# An antibody Fv against small nuclear ribonucleoprotein E

The site on small nuclear ribonucleoprotein E from Eumalacostraca posed a mixed chemical problem. A helix and neighbouring strands exposed hydrophobic side chains, with acids, arginines and glutamines close around them. An antibody Fv had to cover the oily surface while accommodating the polar groups beside it. All structures and effects described here came from computation, and none from experiment.

Target: MSYAGKPKVQKVMVQPINLIFRYLQSRARVQVWLYENQNLRIEGHIIGFDEYMNVMLDQAEEVHMKKGTRKTVGRILLKGDNITLIQNSNPEIDVSGGL

Starting Fv: VH: DVQLQESGPSLVKPSQTLSLTCSVTGDSLFLNFVSWIRKFPGNRLEYMGYVFLFGETNYNPSLKSRISITRDTSKNQYYLDLNSVTTEDTATYYCANYLFEYWGQGTLVTVSA VL: DIVLTQSPATLSVTPGNSVSLSCRASQSVSSFLHWYQQKSHESPRLLIKYASESVSGIPSRFSGSGSGTDFTLSINSVETEDFGMYFCQQDRSDLHTFGGGTKLEIK

Predicted complex (target, then binder):
């Protein structure tokens, strides 16, 4: 009995940078969780990023979780070392082109 | 501030490779993507493709067999190569950031025998 | 491919009057539709982003509206420096496309 081997490369190919790139390409609105502040999240769509996971968002909002309020902040740069998690905040947004 | 500037030959013979350079100044995440766009005689604009800082590319399918977009991060330069050109490739060539918010001045390339 | 159809192809106007330029997409681009001006011998200049958002440094007489497939650029009280080409562009997909343009000319 043999498995077709699962190359380590295939499992390693799923990296955070590739996901961020797909969010940018799809114009997904993402929610960014901050490392030191569980009451504040940032939402927006990604318009740029680098190899250090610094991320630029446009049409961004502060989401104040305890108050349930939002504040428009426009274009913002988030430093990679402050980011805990990036997730699609509106999964119904079309990811066209077979992504 | 971000600035982009195209350079390269203004005349290329048919069947040759058109090679252009985009020189970029400024320190912005917008510079992690550089796009090439061309404007034909008659004012039609065509997106050609982009390259991202990790070397990933996205090409217009109509050009995919002939186009290569590359970068040299140590020089802040981005390159367009278009193989096997014809007179129909005569256009003004621009480089721009991903969102097309910053454009170079454009360089006219004529393909003629 | 998302095709953007601009109309009219040419629009003649007397300075001081207002005009509207149309851009129609072959499928929904949501609000990912942007407007550019290009004068002779110049690079395109972004006028309106995300269908209706103003751009810093652009005169307030320029405004945009629409979403989905039908978009309008409005120029209130056209000035002589406004004559030139106007393009819409979509980036809803990674195959970015431009409309064919509208030439705004005097008279």
């Amino acid at each position: 009995m043999s498995y077709a081997g699962k190359p380590k490369v295939q499992k390693v190919m799923v990296q955070p940078i590739n996901l961020i790139f797909r969010y940018l390409q799809s114009r997904a609105r993402v929610q960014v969780w901050l490392y030191e502040n569980q009451n504040l999240r940032i939402e927006g769509h990604i318009i740029g990023f680098d190899e250090y996971m610094n991320v630029m968002l446009d049409q961004a909002e502060e989401v104040h979780m305890k108050k349930g309020t939002r504040k428009t902040v426009g274009r913002i740069l988030l430093k990679g070392d402050n980011i805990t998690l990036i997730q699609n905040s509106n999964p119904e947004i079309d990811v066209s082109g077979g992504l | 501030d971000v600035q982009l500037q195209e350079s390269g030959p203004s005349l290329v013979k048919p069947s040759q490779t058109l090679s252009l350079t985009c020189s970029v100044t400024g320190d912005s995440l917008f510079l992690n993507f550089v796009s090439w766009i061309r404007k034909f005689p008659g004012n039609r604009l065509e997106y050609m493709g982009y390259v991202f800082l990790f070397g990933e590319t996205n090409y217009n399918p109509s050009l995919k067999s002939r186009i290569s977009i590359t970068r040299d991060t140590s020089k802040n330069q981005y390159y367009l190569d278009l193989n096997s050109v014809t007179t129909e490739d005569t256009a003004t060539y621009y480089c721009a950031n991903y969102l097309f918010e910053y454009w170079g001045q454009g360089t006219l390339v004529t393909v003629s025998a | 491919d998302i095709v953007l159809t601009q109309s009219p192809a040419t629009l003649s106007v007397t300075p001081g009057n207002s005009v509207s330029l149309s851009c129609r997409a072959s499928q929904s681009v949501s609000s990912f539709l942007h407007w550019y001006q290009q004068k002779s011998h110049e690079s395109p200049r972004l006028l309106i982003k995300y269908a209706s958002e103003s751009v810093s440094g652009i005169p307030s007489r320029f405004s945009g509206s629409g979403s989905g497939t039908d978009f309008t650029l409005s120029i209130n009280s056209v000035e002589t420096e406004d004559f030139g080409m106007y393009f819409c562009q979509q980036d809803r997909s990674d195959l970015h496309t431009f409309g064919g343009g509208t030439k705004l000319e005097i008279k």

Numbering is sequential along each chain and follows no antibody scheme. Each mutant was made from, and compared with, the best design so far, called the reference.

## Light-chain R92G

Light-chain R92G produced predicted binding about equivalent to the reference. The CDR-L3 arginine had hydrogen-bonded to the backbone of target S26, whereas glycine made no lasting contact. That bond apparently contributed little, and the starting design remained the reference.

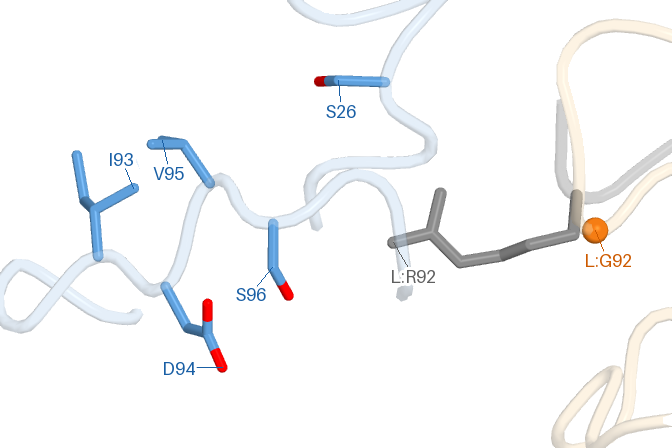
Light-chain R92G near target S26, with the old side chain gray, the new one orange and target residues blue. Throughout, dashed lines are the polar contacts of just the one model drawn; a bond that most other predictions lack is treated as absent in the text.

## Heavy-chain E56D and light-chain F32E

Heavy-chain E56D with light-chain F32E made predicted binding far weaker. Heavy-chain E56 had rested against target F21, and light-chain F32 against target R27 and H45. The mutant could not be placed reliably, so it was unclear whether shortening the acid or replacing the ring mattered more.

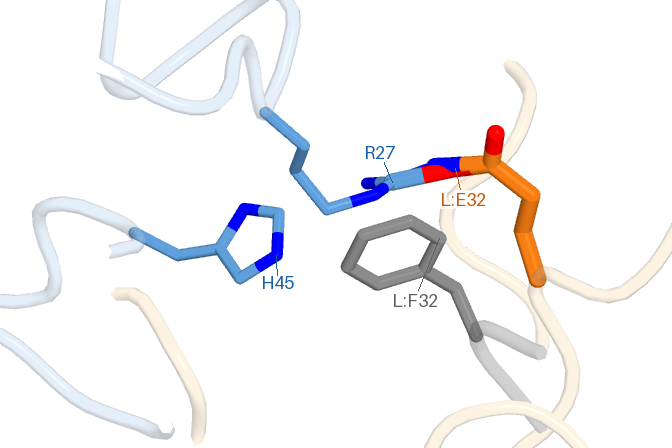
Light-chain F32E with target R27 and H45.

## Heavy-chain F33G and light-chain R92P

The binder was changed by heavy-chain F33G and light-chain R92P, and severe impairment was predicted. Glycine gave up the CDR-H1 ring's contacts with target F21 and L24, while proline only grazed target S26 and R27. Since R92G had been tolerated, the missing ring was the likelier cause, though proline may also have distorted its loop.

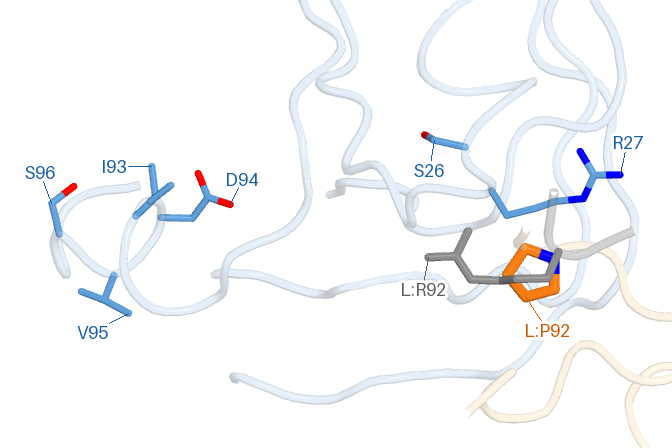
Light-chain R92P with target S26 and R27.

## Heavy-chain L53P and L99M

Predicted affinity following heavy-chain L53P and L99M decreased sharply. L53 in CDR-H2 had brushed target F49, D50 and E51, and L99 in CDR-H3 had lain against target I47. No dependable complex emerged. Proline may have strained CDR-H2, but neither change was tested alone.

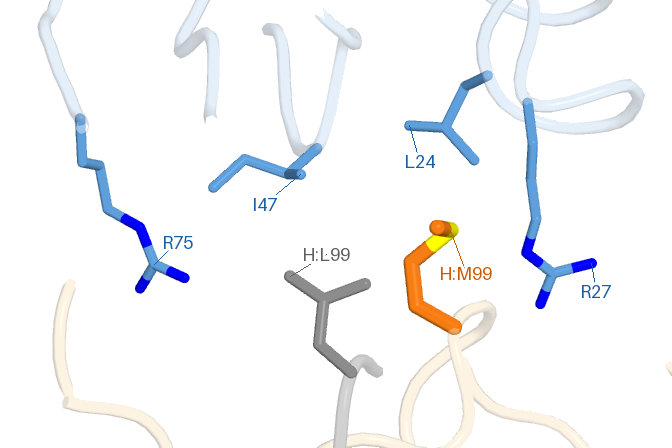
Heavy-chain L99M with target L24, R27, I47 and R75.

## Heavy-chain F54T and light-chain S93T

Heavy-chain F54T with light-chain S93T was expected to weaken the complex. The CDR-H2 phenylalanine had covered target I17 and E51, while the smaller threonine just reached target I17 and N18. Light-chain position 93 made no stable contact either way, so lost hydrophobic cover was the more plausible explanation.

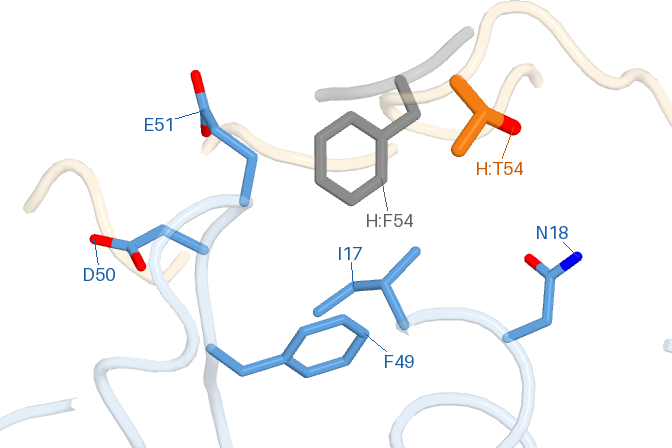
Heavy-chain F54T with target I17, N18 and E51.

## Heavy-chain Y50S and light-chain D94N

On this prediction, heavy-chain Y50S with light-chain D94N would make binding much weaker. Both original residues had hydrogen-bonded to target Q25, and the tyrosine had also pressed against target F21. The mutant's placement was uncertain. Disturbing both partners of Q25 while removing a ring may have loosened the hold on the helix.

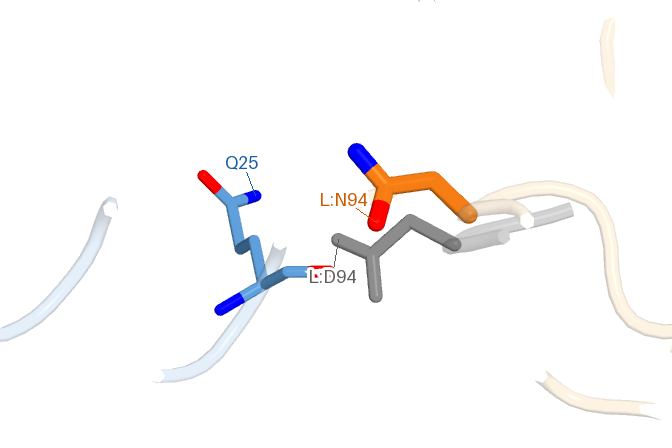
Light-chain D94N near target Q25, with the mutant laid onto the earlier design's pose.

## Heavy-chain L29I and L99K

Heavy-chain L29I with L99K produced far looser predicted binding. L29 in CDR-H1 had spanned target G48, F49, D50, M56 and L77, but isoleucine kept only M56 and L77. Lysine met target L24 instead of I47. The Fv shifted, and heavy-chain N32 lost its hydrogen bond to the target F49 backbone. Different branching and a charge on hydrophobic surface could both have contributed.

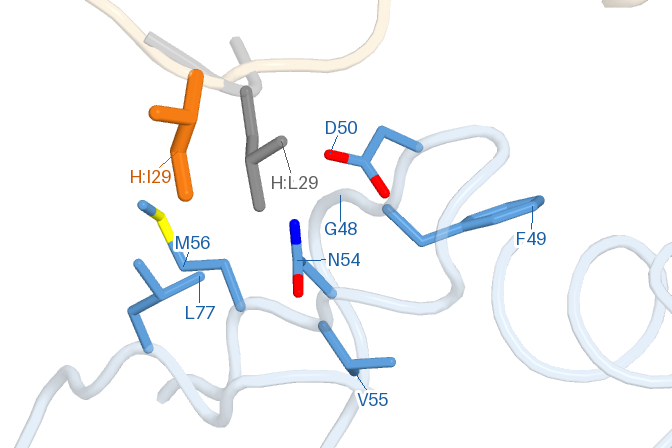
Heavy-chain L29I with target G48, F49, D50, M56 and L77.

## Heavy-chain L53F

Heavy-chain L53F made predicted binding stronger. Where leucine had only skimmed the surface, phenylalanine settled against target D50 and E51, probably because the larger ring could reach their carbon atoms. Elsewhere, light-chain K49 gained a salt bridge with target D58, and light-chain Y50 lost its packing against target H45. This mutant became the reference.

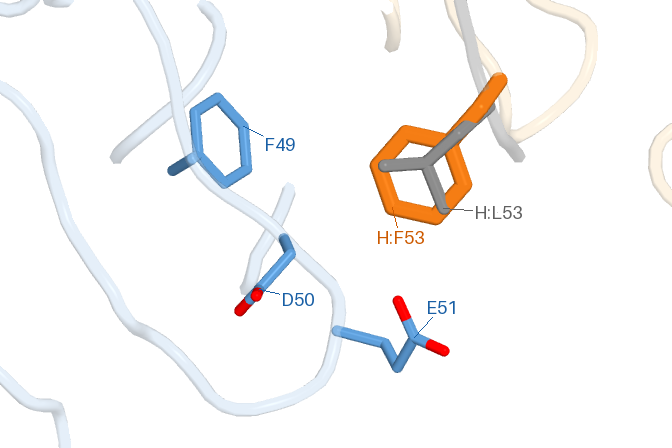
Heavy-chain L53F with target F49, D50 and E51.

## Heavy-chain F52N

The binder was changed by heavy-chain F52N, and impairment followed in the model. The CDR-H2 ring had touched target F21 and F49, whereas asparagine scarcely reached F21. A short polar side chain seemed a poor match for these aromatic residues.

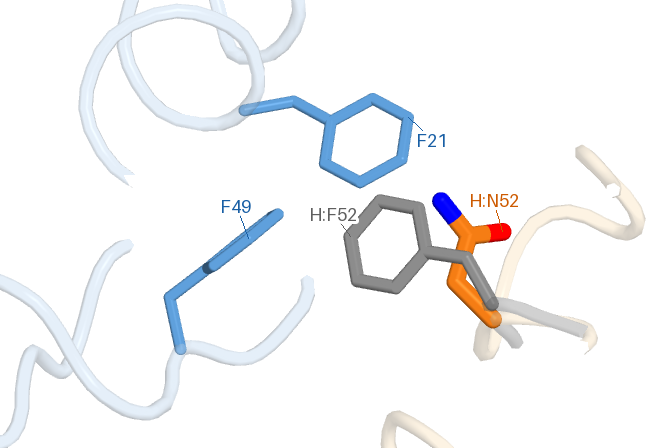
Heavy-chain F52N with target F21 and F49.

## Heavy-chain Y98I and light-chain K49D

Computed affinity following heavy-chain Y98I and light-chain K49D fell steeply. The CDR-H3 tyrosine had contacted target L24 and hydrogen-bonded to target R27, while the framework lysine had paired with target D58. No trustworthy pose was found. Isoleucine lacks the hydroxyl, and aspartate could repel D58, so either might have been responsible.

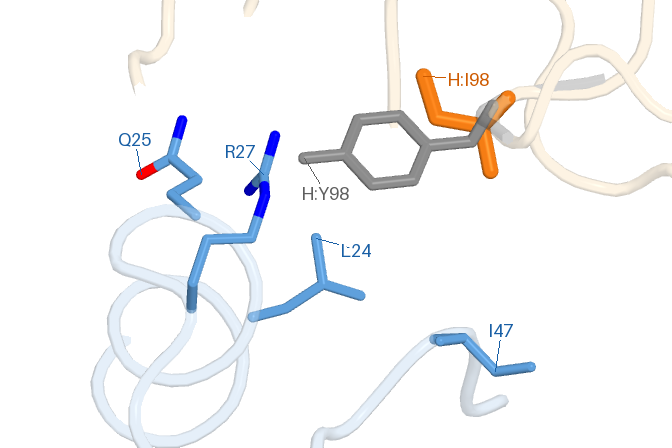
Heavy-chain Y98I near target L24 and R27, with the mutant laid onto the earlier design's pose.

## Light-chain D91E

Light-chain D91E was expected to weaken the complex. Glutamate in CDR-L3 kept the backbone hydrogen bond to target R27 and added a salt bridge with it. The contacts did not explain the result, and the extra ion pair was no guarantee of a better prediction.

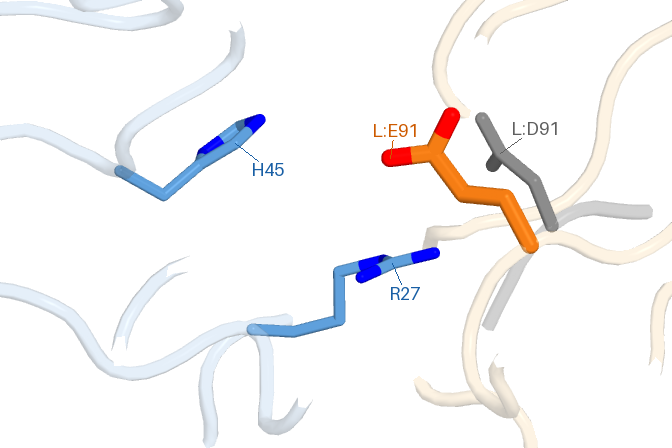
Light-chain D91E with target R27 and H45.

## Heavy-chain N32R and L99I

On this prediction, heavy-chain N32R with L99I would make binding stronger. The CDR-H1 arginine traded a hydrogen bond to the target F49 backbone for contact with target D50 and a salt bridge with target E51. Isoleucine stayed against target I47, which heavy-chain F30 now also reached. Charge complementarity and closer packing may both have helped, and the pair entered the reference.

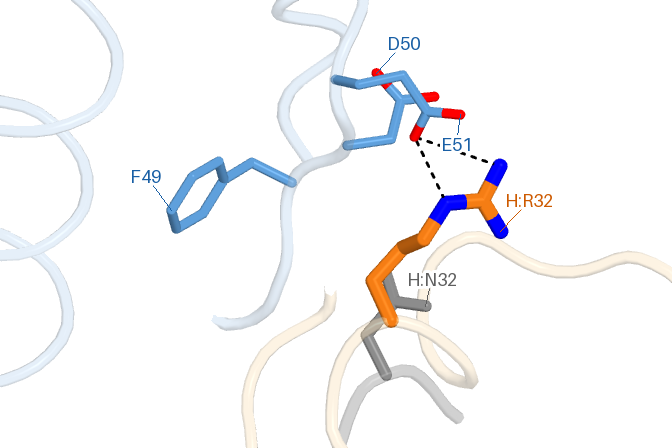
Heavy-chain N32R with target F49, D50 and E51.

## Heavy-chain F52D

Heavy-chain F52D produced looser predicted binding. Contact with target F49 disappeared, and aspartate lay only at the fringe of target F21. As with asparagine, a short polar group probably left these rings poorly covered.

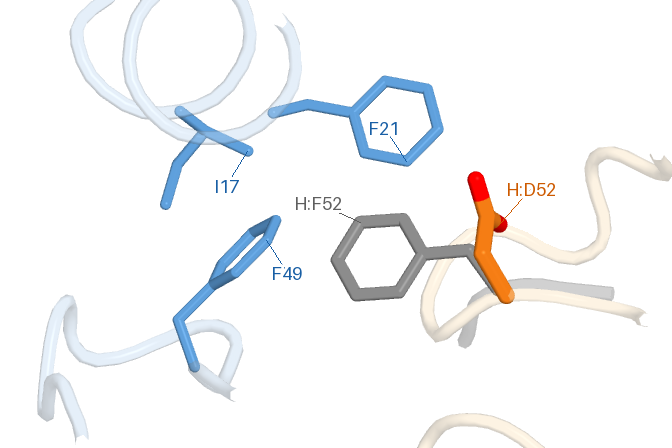
Heavy-chain F52D with target I17, F21 and F49.

## Heavy-chain Y98L and light-chain F32H

Heavy-chain Y98L with light-chain F32H made modelled binding much weaker. The Fv moved, and leucine met target F21 in place of the tyrosine's contacts with target L24 and R27. Histidine lay against target S26 instead of R27 and H45. The original rings may have held the Fv in position around R27.

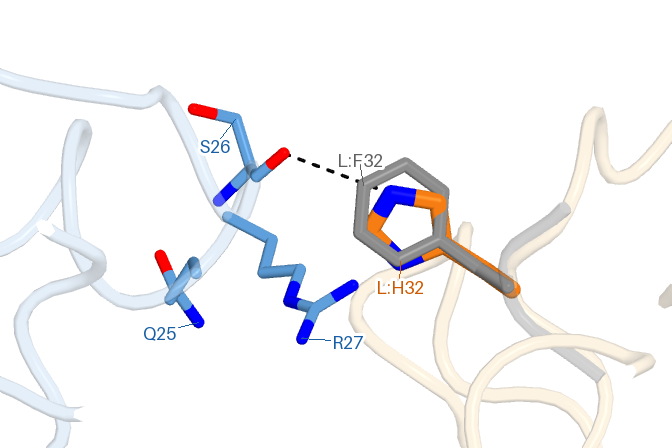
Light-chain F32H with target Q25, S26 and R27, with the old binder laid onto the new pose.

## Heavy-chain F30L and light-chain R92W

The binder was changed by heavy-chain F30L and light-chain R92W, with impairment predicted. The CDR-H1 phenylalanine had reached target I47, M56 and R75, but leucine retained only I47. Tryptophan leaned on target R27, which arginine had merely grazed. Lost cover on the strands may have outweighed that new contact.

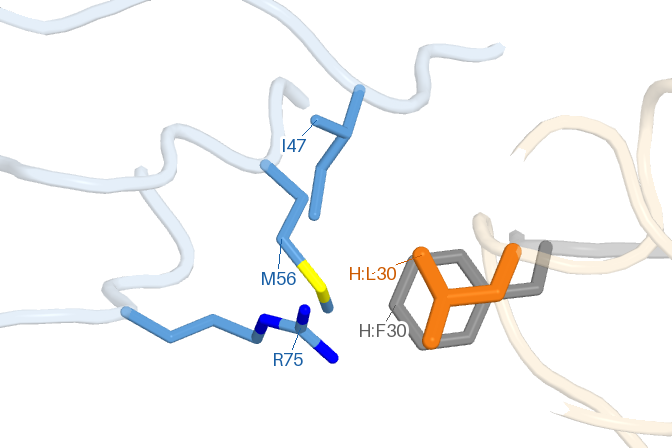
Heavy-chain F30L with target I47, M56 and R75.

## Heavy-chain F52M and E56W

Predicted affinity following heavy-chain F52M and E56W increased. Methionine kept target F49 and regained F21. Tryptophan extended over target I17, N18 and F21, where glutamate had touched only F21. Broader hydrophobic cover of the helix was a plausible reason, though the two effects were not separated. Both changes were carried into the reference.

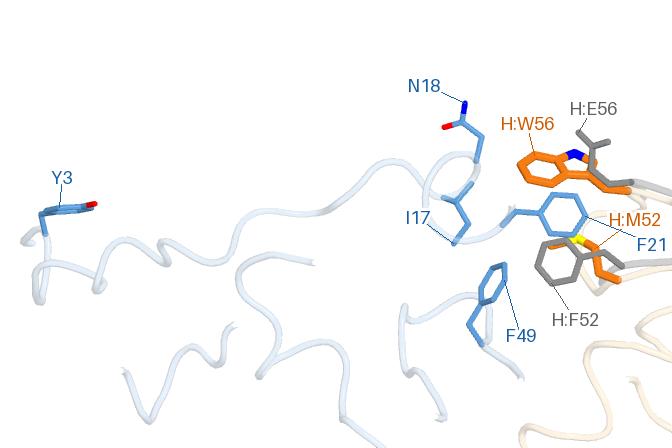
Heavy-chain E56W and F52M with target I17, N18, F21 and F49.

## Light-chain S31G

Light-chain S31G was expected to leave the complex essentially unchanged. The CDR-L1 serine had made only glancing contact with target Q59, so glycine probably had little to lose. The change was not kept.

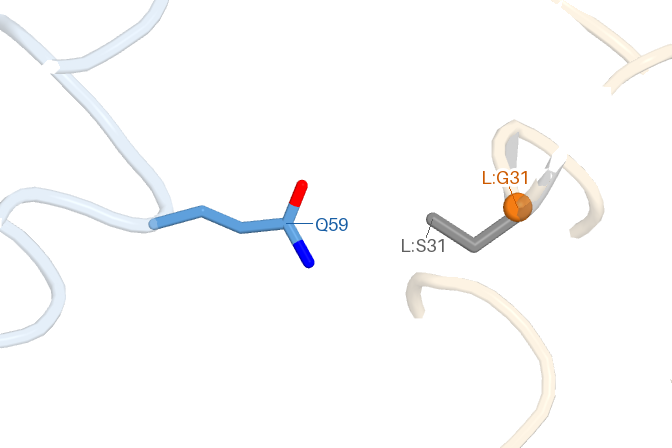
Light-chain S31G with target Q59.

## Heavy-chain F30Y

On this prediction, heavy-chain F30Y would make binding about the same. Tyrosine kept target M56, lost I47 and hydrogen-bonded to R75 instead of packing against it. The gain and losses may have cancelled, and the reference stood.

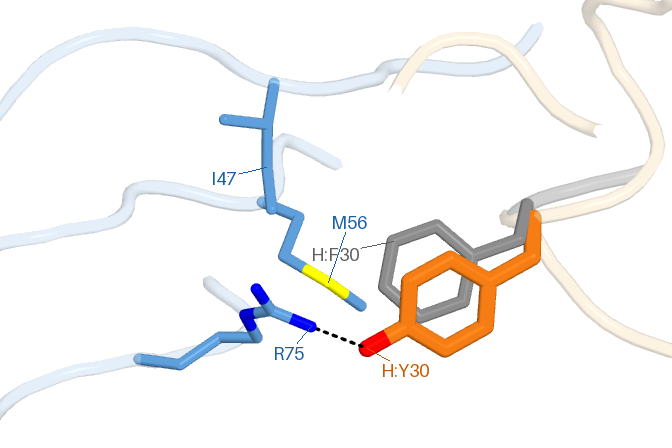
Heavy-chain F30Y with target I47, M56 and R75.

## The resulting design

The best design carried heavy-chain N32R, F52M, L53F, E56W and L99I, with the light chain unchanged. Its interface was modelled with confidence, and its predicted binding was far stronger than at the start.

Final Fv: VH: DVQLQESGPSLVKPSQTLSLTCSVTGDSLFLRFVSWIRKFPGNRLEYMGYVMFFGWTNYNPSLKSRISITRDTSKNQYYLDLNSVTTEDTATYYCANYIFEYWGQGTLVTVSA VL: DIVLTQSPATLSVTPGNSVSLSCRASQSVSSFLHWYQQKSHESPRLLIKYASESVSGIPSRFSGSGSGTDFTLSINSVETEDFGMYFCQQDRSDLHTFGGGTKLEIK

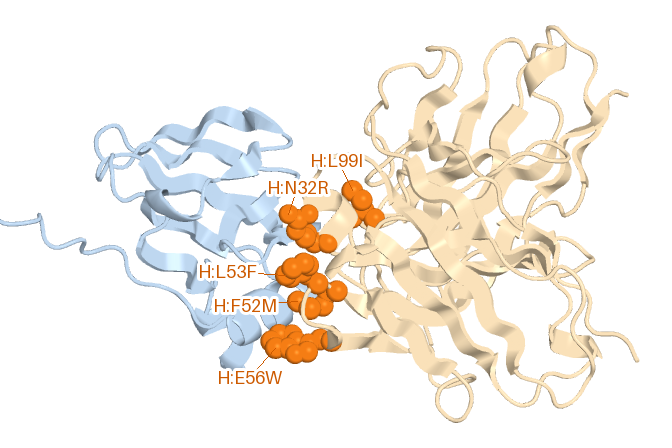
The whole final complex, with the target pale blue, the binder pale orange and side chains that differ from the start as orange spheres.

## What the target wanted from a binder

The predictions favored large hydrophobic side chains over target I17, F21, L24 and F49, supplied by heavy-chain F33, Y50, M52, F54, W56 and Y98. On the strands, heavy-chain L29, F30 and I99 covered target G48, I47 and M56, and tyrosine served about equally well at position 30. Beside target D50 and E51, the favored design offered a ring at heavy-chain 53 and a positive charge at heavy-chain 32.

At the polar rim, it held target Q25 with heavy-chain Y50 and light-chain D94, and target R27 with heavy-chain Y98 and light-chain F32 and D91. Light-chain Y50 hydrogen-bonded to target H45 and D58, and heavy-chain E101 paired with target R75. Light-chain positions 31 and 92 tolerated glycine.

The predictions argued against short polar residues at heavy-chain 52 and against lengthening light-chain D91 to glutamate. They also disfavored mutants that replaced interface rings with smaller side chains, introduced proline or put lysine at heavy-chain 99, although that evidence came from paired changes.